Side-chain replacements in a minibinder against a bacterial nucleotidyltransferase domain

The binder covers a helix of the target, the strand beside it and nearby loops, a surface that mixes hydrophobic and charged side chains. The target is a bacterial polymerase beta nucleotidyltransferase domain-containing protein. All structures and binding effects here are computed, not measured.

Target sequence: MNPFGISAKSFRLLTEAFDRYPEVEEVLVFGSRAKGNFQTGSDIDLAIKGARCTLKTAIDIAGYLNEEIPIPYYTDVVYYEGLKNEDLKAHIDRVGKPLFTPTADSVPPRSSLSR

Starting binder, 93 residues: QLFLFLFRFIRSLKLFVFQYRDAQDADDDDDDDDDDPHAISEEEVISLLADAIARSFRRILRRFPGLSPAARRRLFFFRVSFFFFLVREVRRR

This is the structural model for those sequences.
């Protein structure tokens, strides 16, 4: 169990999902799971970062996580570079913790998908 | 658990429309966003929503293959109504 209260199985599924999107350079967790005041059923609040990420990237990841993989958590996905809301940006900057970073030699085994 | 799936789907897409709207409300006509690689046009976001809805409904039909004809008709009506609701929100003045 990682410090965010996400099971090892679910964390592996999340990591595999993020690897499908090579434009993603980092995923931060924020909200209650980053602050440590989460409950078992709390959502996973995620901010995706990357110079090539777009709103489409966030929509596609959210759909995949919430609809395709068998995790018992709802995920909220925010596209960090497109945020103009300063309060939300400041919250993520203050409490956000790394959840995922691609490995240095990571090459996704699948190129065709998420759409 | 069809209703849970739909609730998550509705919530997720409404959140993305809010993200788009929040970014548009923060920008004015004087912003130099024409070189911004993260800028997205109204037409583009509507197309993304249509594609996301289509993908989600393919997942629904795969996950729930035994839906009655009546349930399928209600889902189709809901799909169309929800798409127009989202388009209306994207275009809100």

Each round makes one replacement in the binder and compares it with the running best, initially the starting design.

1. p.Leu48Ala is predicted, relative to the running best, to be highly detrimental to binding. Leu48, in the binder's second helix, rests against target Lys56 and Ile59. With alanine, the model finds no reliable placement for the binder, which suggests that leucine's hydrophobic bulk helps anchor it. The starting design stays.

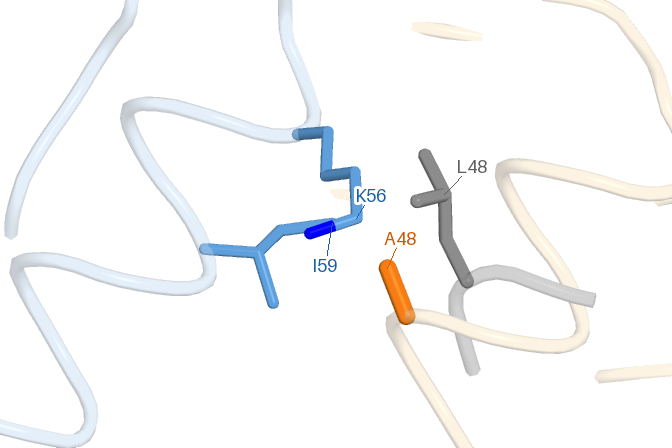
p.Leu48Ala near target Lys56 and Ile59, with the old side chain gray, the new one orange and target residues blue. Throughout, dashed lines are the polar contacts of just the one model drawn; the text follows the consensus of the predictions, so the two can differ.

2. A quick computational pass on p.Arg58Tyr: it seems to hurt binding. Neither side chain at this second-helix position holds a steady target contact. Binder Ser12 gains a hydrogen bond to target Asn66, while binder Asp22 loses one to the backbone of target Asn85. That trade does not clearly explain the decline. Arg58 stays.

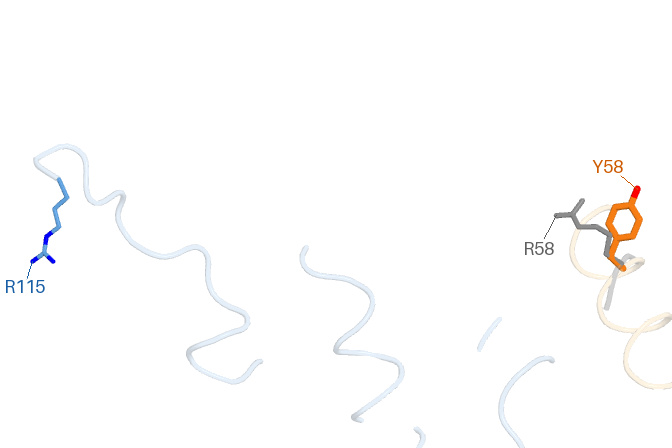
p.Arg58Tyr with target Arg115.

3. With the running best as the baseline, p.Ser12Thr raises predicted affinity. In the binder's first helix, threonine keeps serine's backbone hydrogen bond to target Tyr74, adds packing against target Ala62 and hydrogen-bonds to target Asn66. Its methyl and hydroxyl groups appear to suit this partly polar spot, although binder Phe16 loses touch with target Val77. This becomes the running best.

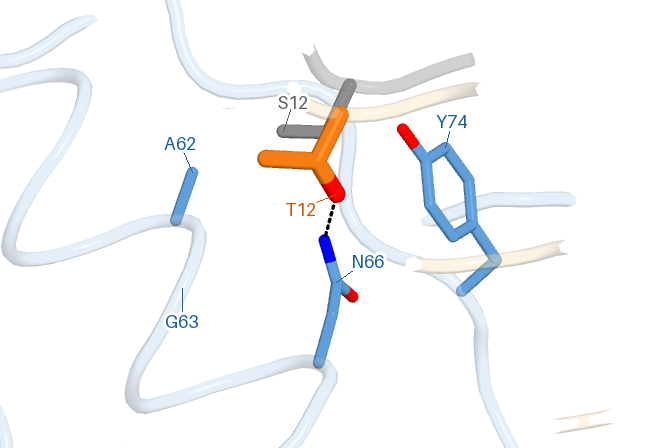
p.Ser12Thr among target Ala62, Gly63, Asn66 and Tyr74.

4. If the binder is given p.Arg11Lys, it is expected to bind about as well as before. In the first helix, lysine preserves arginine's salt bridge to target Asp43 and packing on target Tyr74, but drops the bridge to target Asp76. Binder Phe16 regains target Val77. Either long, positive side chain seems adequate, and Arg11 stays.

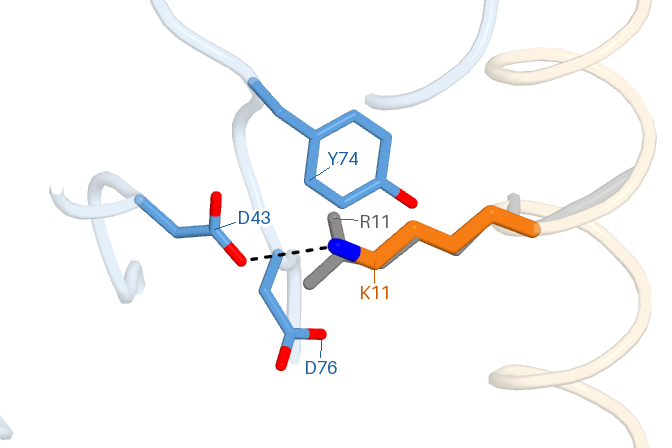
p.Arg11Lys beside target Asp43, Tyr74 and Asp76.

5. Change: p.Phe16Leu. Predicted effect on the binder's hold: looser. Phe16, in the first helix, lies against target Leu55 and Ile59. Leucine keeps Ile59 and reaches target Ala58 but gives up Leu55. The broader aromatic ring probably covers this hydrophobic patch better, and it is retained.

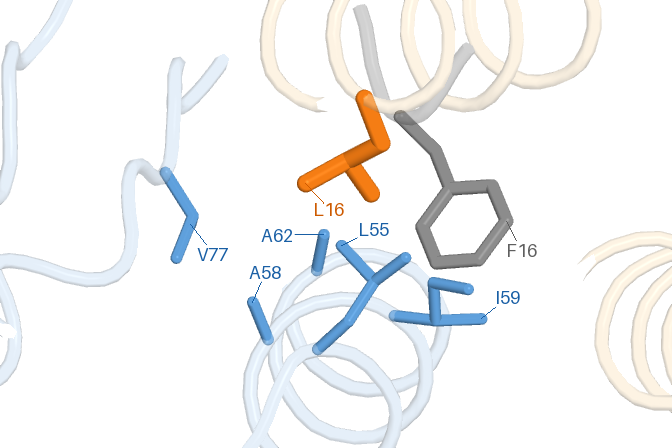
p.Phe16Leu against target Leu55, Ala58, Ile59, Ala62 and Val77.

6. The model says p.Ser56Arg greatly weakens the interface. Ser56, in the second helix, hydrogen-bonds to target Glu67. Arginine forms a salt bridge and packs there, and also bonds to the backbone of target Ile59. However, binder Arg59 loses its bridge and packing with Glu67, and binder Arg62 loses its bridge to target Glu68. The newcomer seems to compete with established partners, so Ser56 stays.

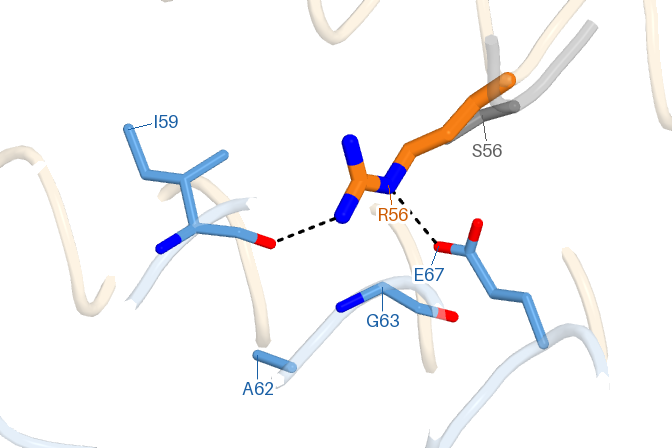
p.Ser56Arg near target Ile59, Ala62, Gly63 and Glu67.

7. p.His38Phe is predicted to be neutral for binding, relative to the running best. This binder loop histidine hydrogen-bonds to target Tyr79 and touches that residue and target Glu81 and Gly82. Phenylalanine keeps only the packing on Glu81, so the other contacts appear dispensable. His38 stays.

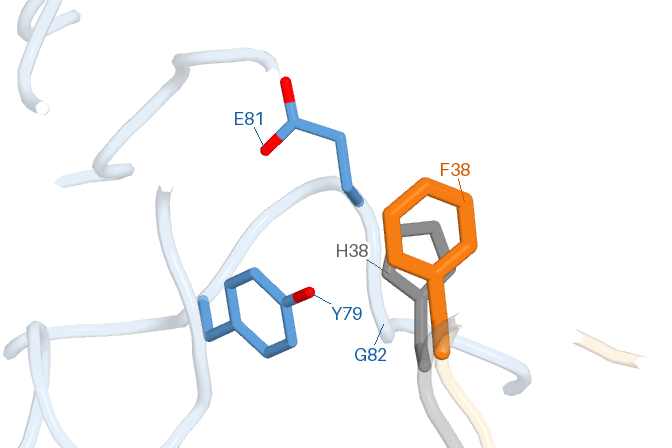
p.His38Phe beside target Tyr79, Glu81 and Gly82.

8. On a quick modelling pass, p.Phe5Ser seems to hurt binding badly. Phe5, early in the first helix, lies against target Glu67, whereas serine makes no lasting contact. The bridge from binder Arg62 to target Glu68 also disappears. The ring may cover glutamate's nonpolar stem and steady this end of the interface. Phe5 stays.

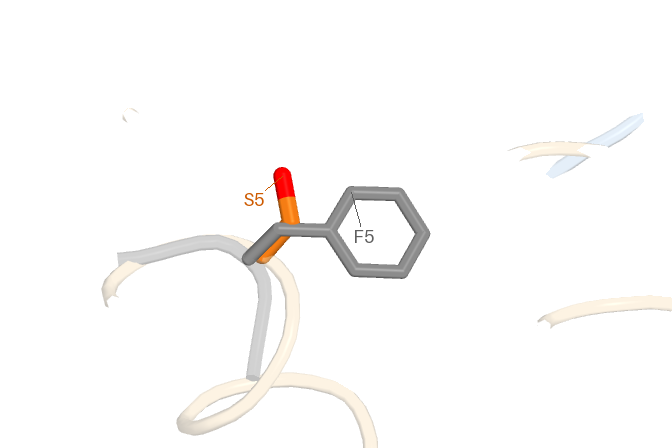
p.Phe5Ser, with the old binder laid onto the new pose and no target residue close enough to draw.

9. Against the running best, p.Ile60Phe lowers computed affinity. Neither residue at this second-helix position touches the target consistently, and binder Phe16 even regains target Val77. The contacts do not explain the loss, though a larger ring might disturb the binder's own packing. Ile60 stays.

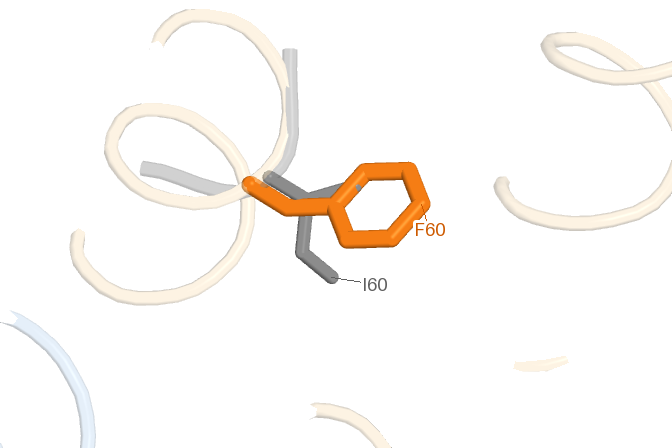
p.Ile60Phe, with no target residue in drawing range.

10. Given p.Ala52Lys, the binder is predicted to bind worse. Ala52, in the second helix, sits against target Ile59. Lysine trades that contact for a salt bridge to target Glu67, and binder Arg59 gains packing on target Glu68. Meanwhile, binder His38 loses its hydrogen bond to target Tyr79, and binder Arg55 and Arg62 lose their bridges to target Asp60 and Glu68, respectively. The longer side chain probably fits poorly, so Ala52 stays.

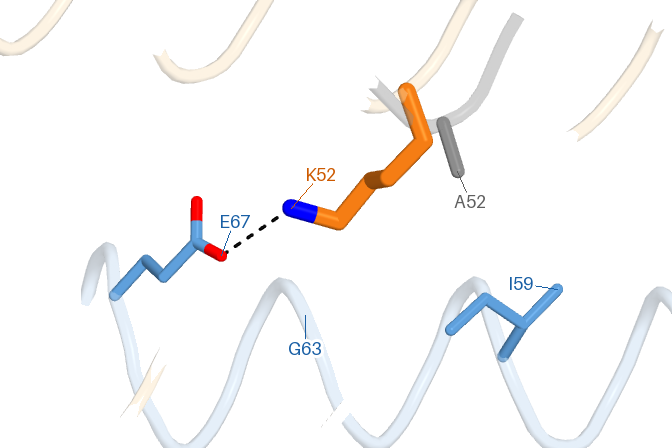
p.Ala52Lys near target Ile59, Gly63 and Glu67.

11. Change: p.Ala52Trp. Expected effect on the binder's hold: much looser. Tryptophan leaves target Ile59 to lie across target Ala62, Gly63, Asn66 and Glu67, hydrogen-bonding to the last, and the binder shifts. Binder Arg8 finds target Gly41 and Asp43, and binder Thr12 swaps target Asn66 for Asp76. Binder Phe5 and Arg11 lose their packing on target Glu67 and Tyr74, respectively. Together with lysine, this suggests that position 52 has little spare room. Alanine stays.

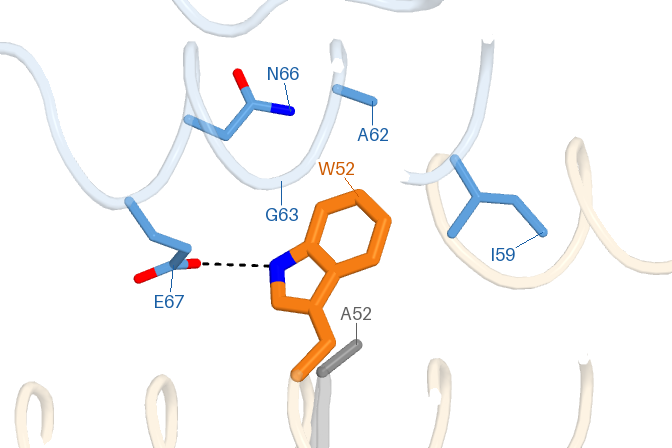
p.Ala52Trp near target Ile59, Ala62, Gly63, Asn66 and Glu67, with the old binder laid onto the new pose.

12. The model says p.Ser56Asn leaves interface strength about unchanged. Asparagine keeps serine's hydrogen bond to target Glu67 and packs against it, as binder Phe9 now does too. Binder Arg63 loses its bond to that residue's backbone. A compact, neutral polar group seems to fit where arginine does not. Ser56 stays.

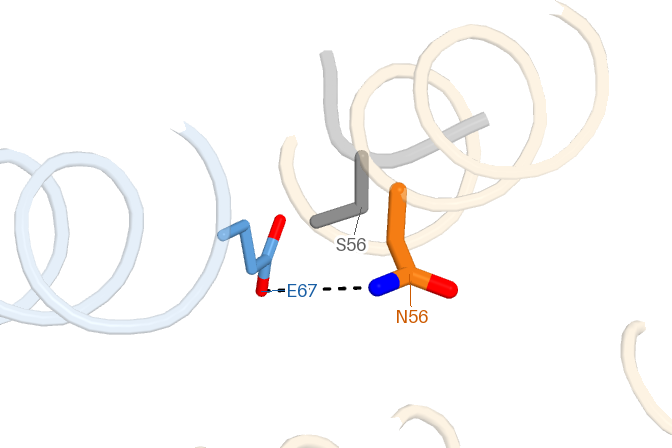
p.Ser56Asn beside target Glu67.

13. p.Phe18Arg is predicted to be beneficial for binding, relative to the running best. Neither side chain at this first-helix position has a steady target partner. Binder Phe16 regains target Val77, but it also does so in rounds 4 and 9 without benefit, so the contacts leave the gain unexplained. The new running best carries p.Ser12Thr + p.Phe18Arg.

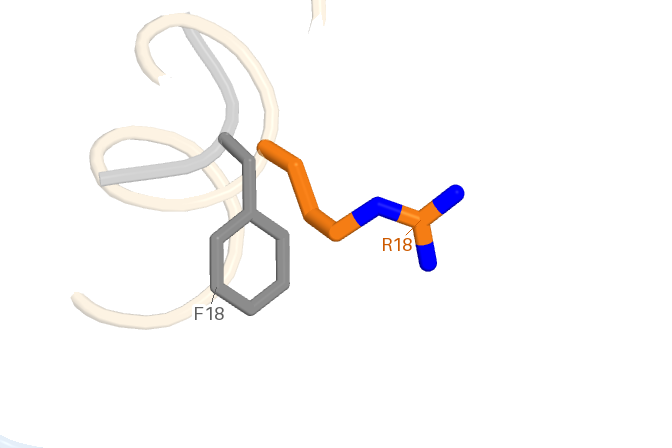
p.Phe18Arg, with no target residue near enough to show.

14. A quick computational pass on p.Phe84Glu: it seems binding-neutral. This position in the binder's third helix makes no lasting target contact before or after, which may be why swapping a ring for a charge matters so little. The binder keeps Phe84.

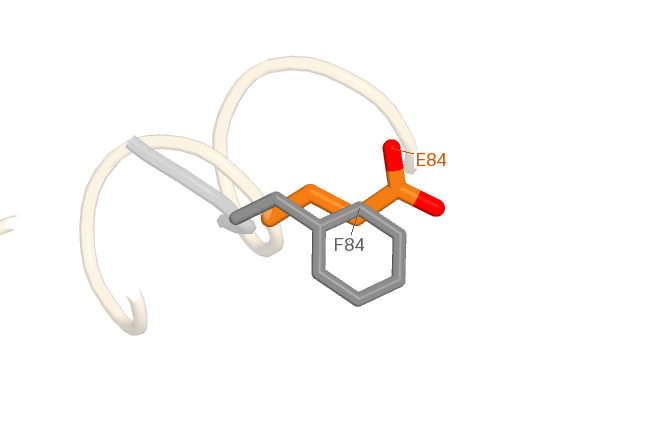
p.Phe84Glu, with no target residue close enough to draw.

15. With the running best as the baseline, p.Ala26Leu keeps predicted affinity about level. Alanine, late in the first helix, only grazes target Lys84, while leucine settles against it. Extra contact with a flexible loop lysine apparently adds little. Ala26 stays.

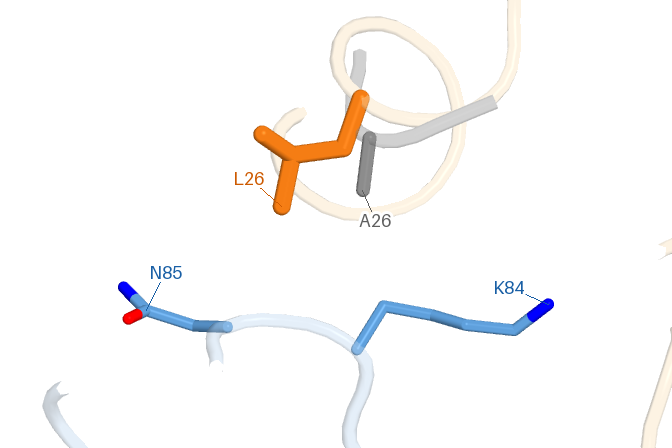
p.Ala26Leu near target Lys84 and Asn85.

16. If the binder is given p.Leu15Ser, it is predicted to bind better. Leucine, in the first helix, rests on target Tyr74, whereas serine hydrogen-bonds to target Asp76. Binder Arg8 gains a bond to the backbone of target Ile71, and binder Arg11 gains a backbone bond to Tyr74, while binder Thr12 loses a hydrogen bond there. A small hydroxyl-bearing residue plausibly suits the carboxylate and lets the helix sit closer. This replacement joins the running best.

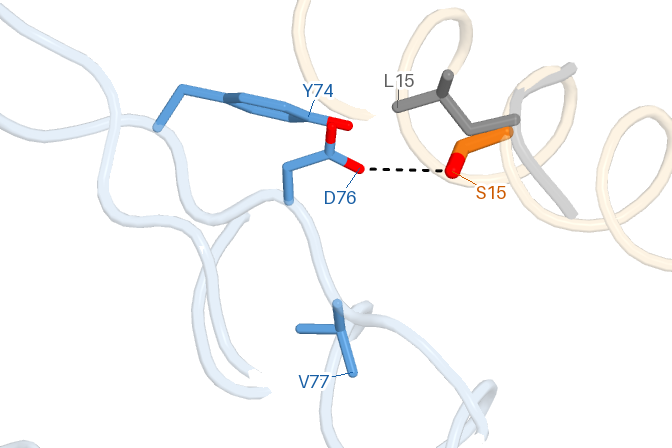
p.Leu15Ser beside target Tyr74, Asp76 and Val77.

17. Change: p.Asp30Ala. Predicted effect on the binder's hold: neither tighter nor looser. Neither residue at this binder loop position engages the target steadily, so the charge seems unimportant to the interface. Asp30 stays.

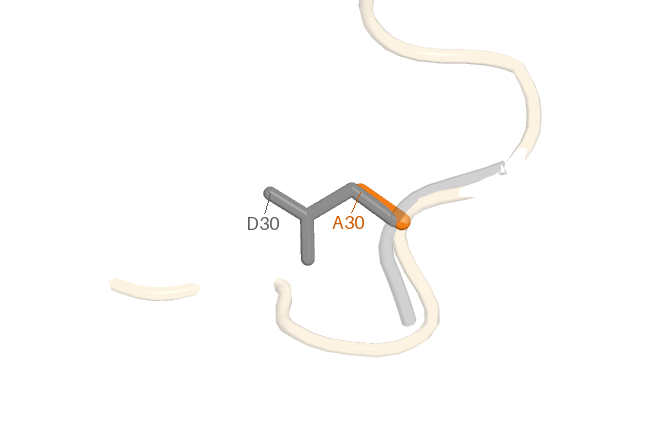
p.Asp30Ala, with no target residue in drawing range.

The best design overall carries p.Ser12Thr + p.Leu15Ser + p.Phe18Arg. It is predicted to bind far better than the starting design, with a confidently modelled interface.

Final binder: QLFLFLFRFIRTLKSFVRQYRDAQDADDDDDDDDDDPHAISEEEVISLLADAIARSFRRILRRFPGLSPAARRRLFFFRVSFFFFLVREVRRR

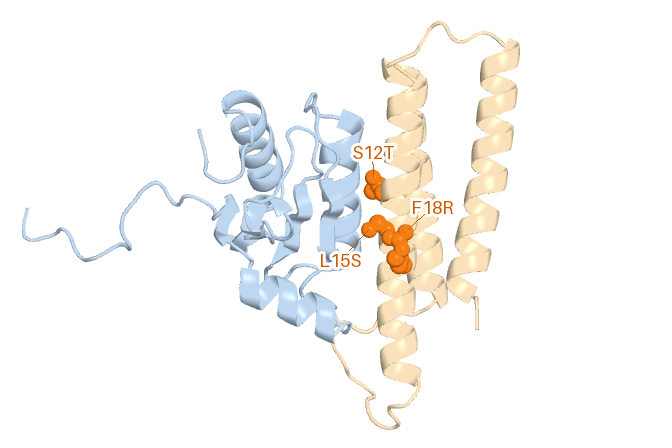
The final complex, with the target pale blue, the binder pale orange and side chains that differ from the start as orange spheres.

The predictions favor large hydrophobic side chains at binder positions 16 and 48, over the patch around target Leu55 and Ile59, and phenylalanine at binder position 5, against target Glu67. Along the first helix they favor small hydroxyl-bearing residues: Thr12 by target Ala62 and Asn66, and Ser15 facing target Asp76. Either arginine or lysine at binder position 11 pairs with target Asp43. Arginine is also preferred to phenylalanine at binder position 18, for reasons the contacts do not reveal.

On the second helix, the models favor alanine at position 52 and serine or asparagine at 56, leaving binder Arg55, Arg59 and Arg62 to pair with target Asp60, Glu67 and Glu68. Binder positions 26, 30, 38 and 84 tolerate the replacements tried. The changes to avoid, by these predictions, are shrinking the hydrophobic anchors, introducing aromatic rings at binder positions 58 or 60, and putting long or bulky side chains at 52 or 56, even when they form an attractive salt bridge of their own.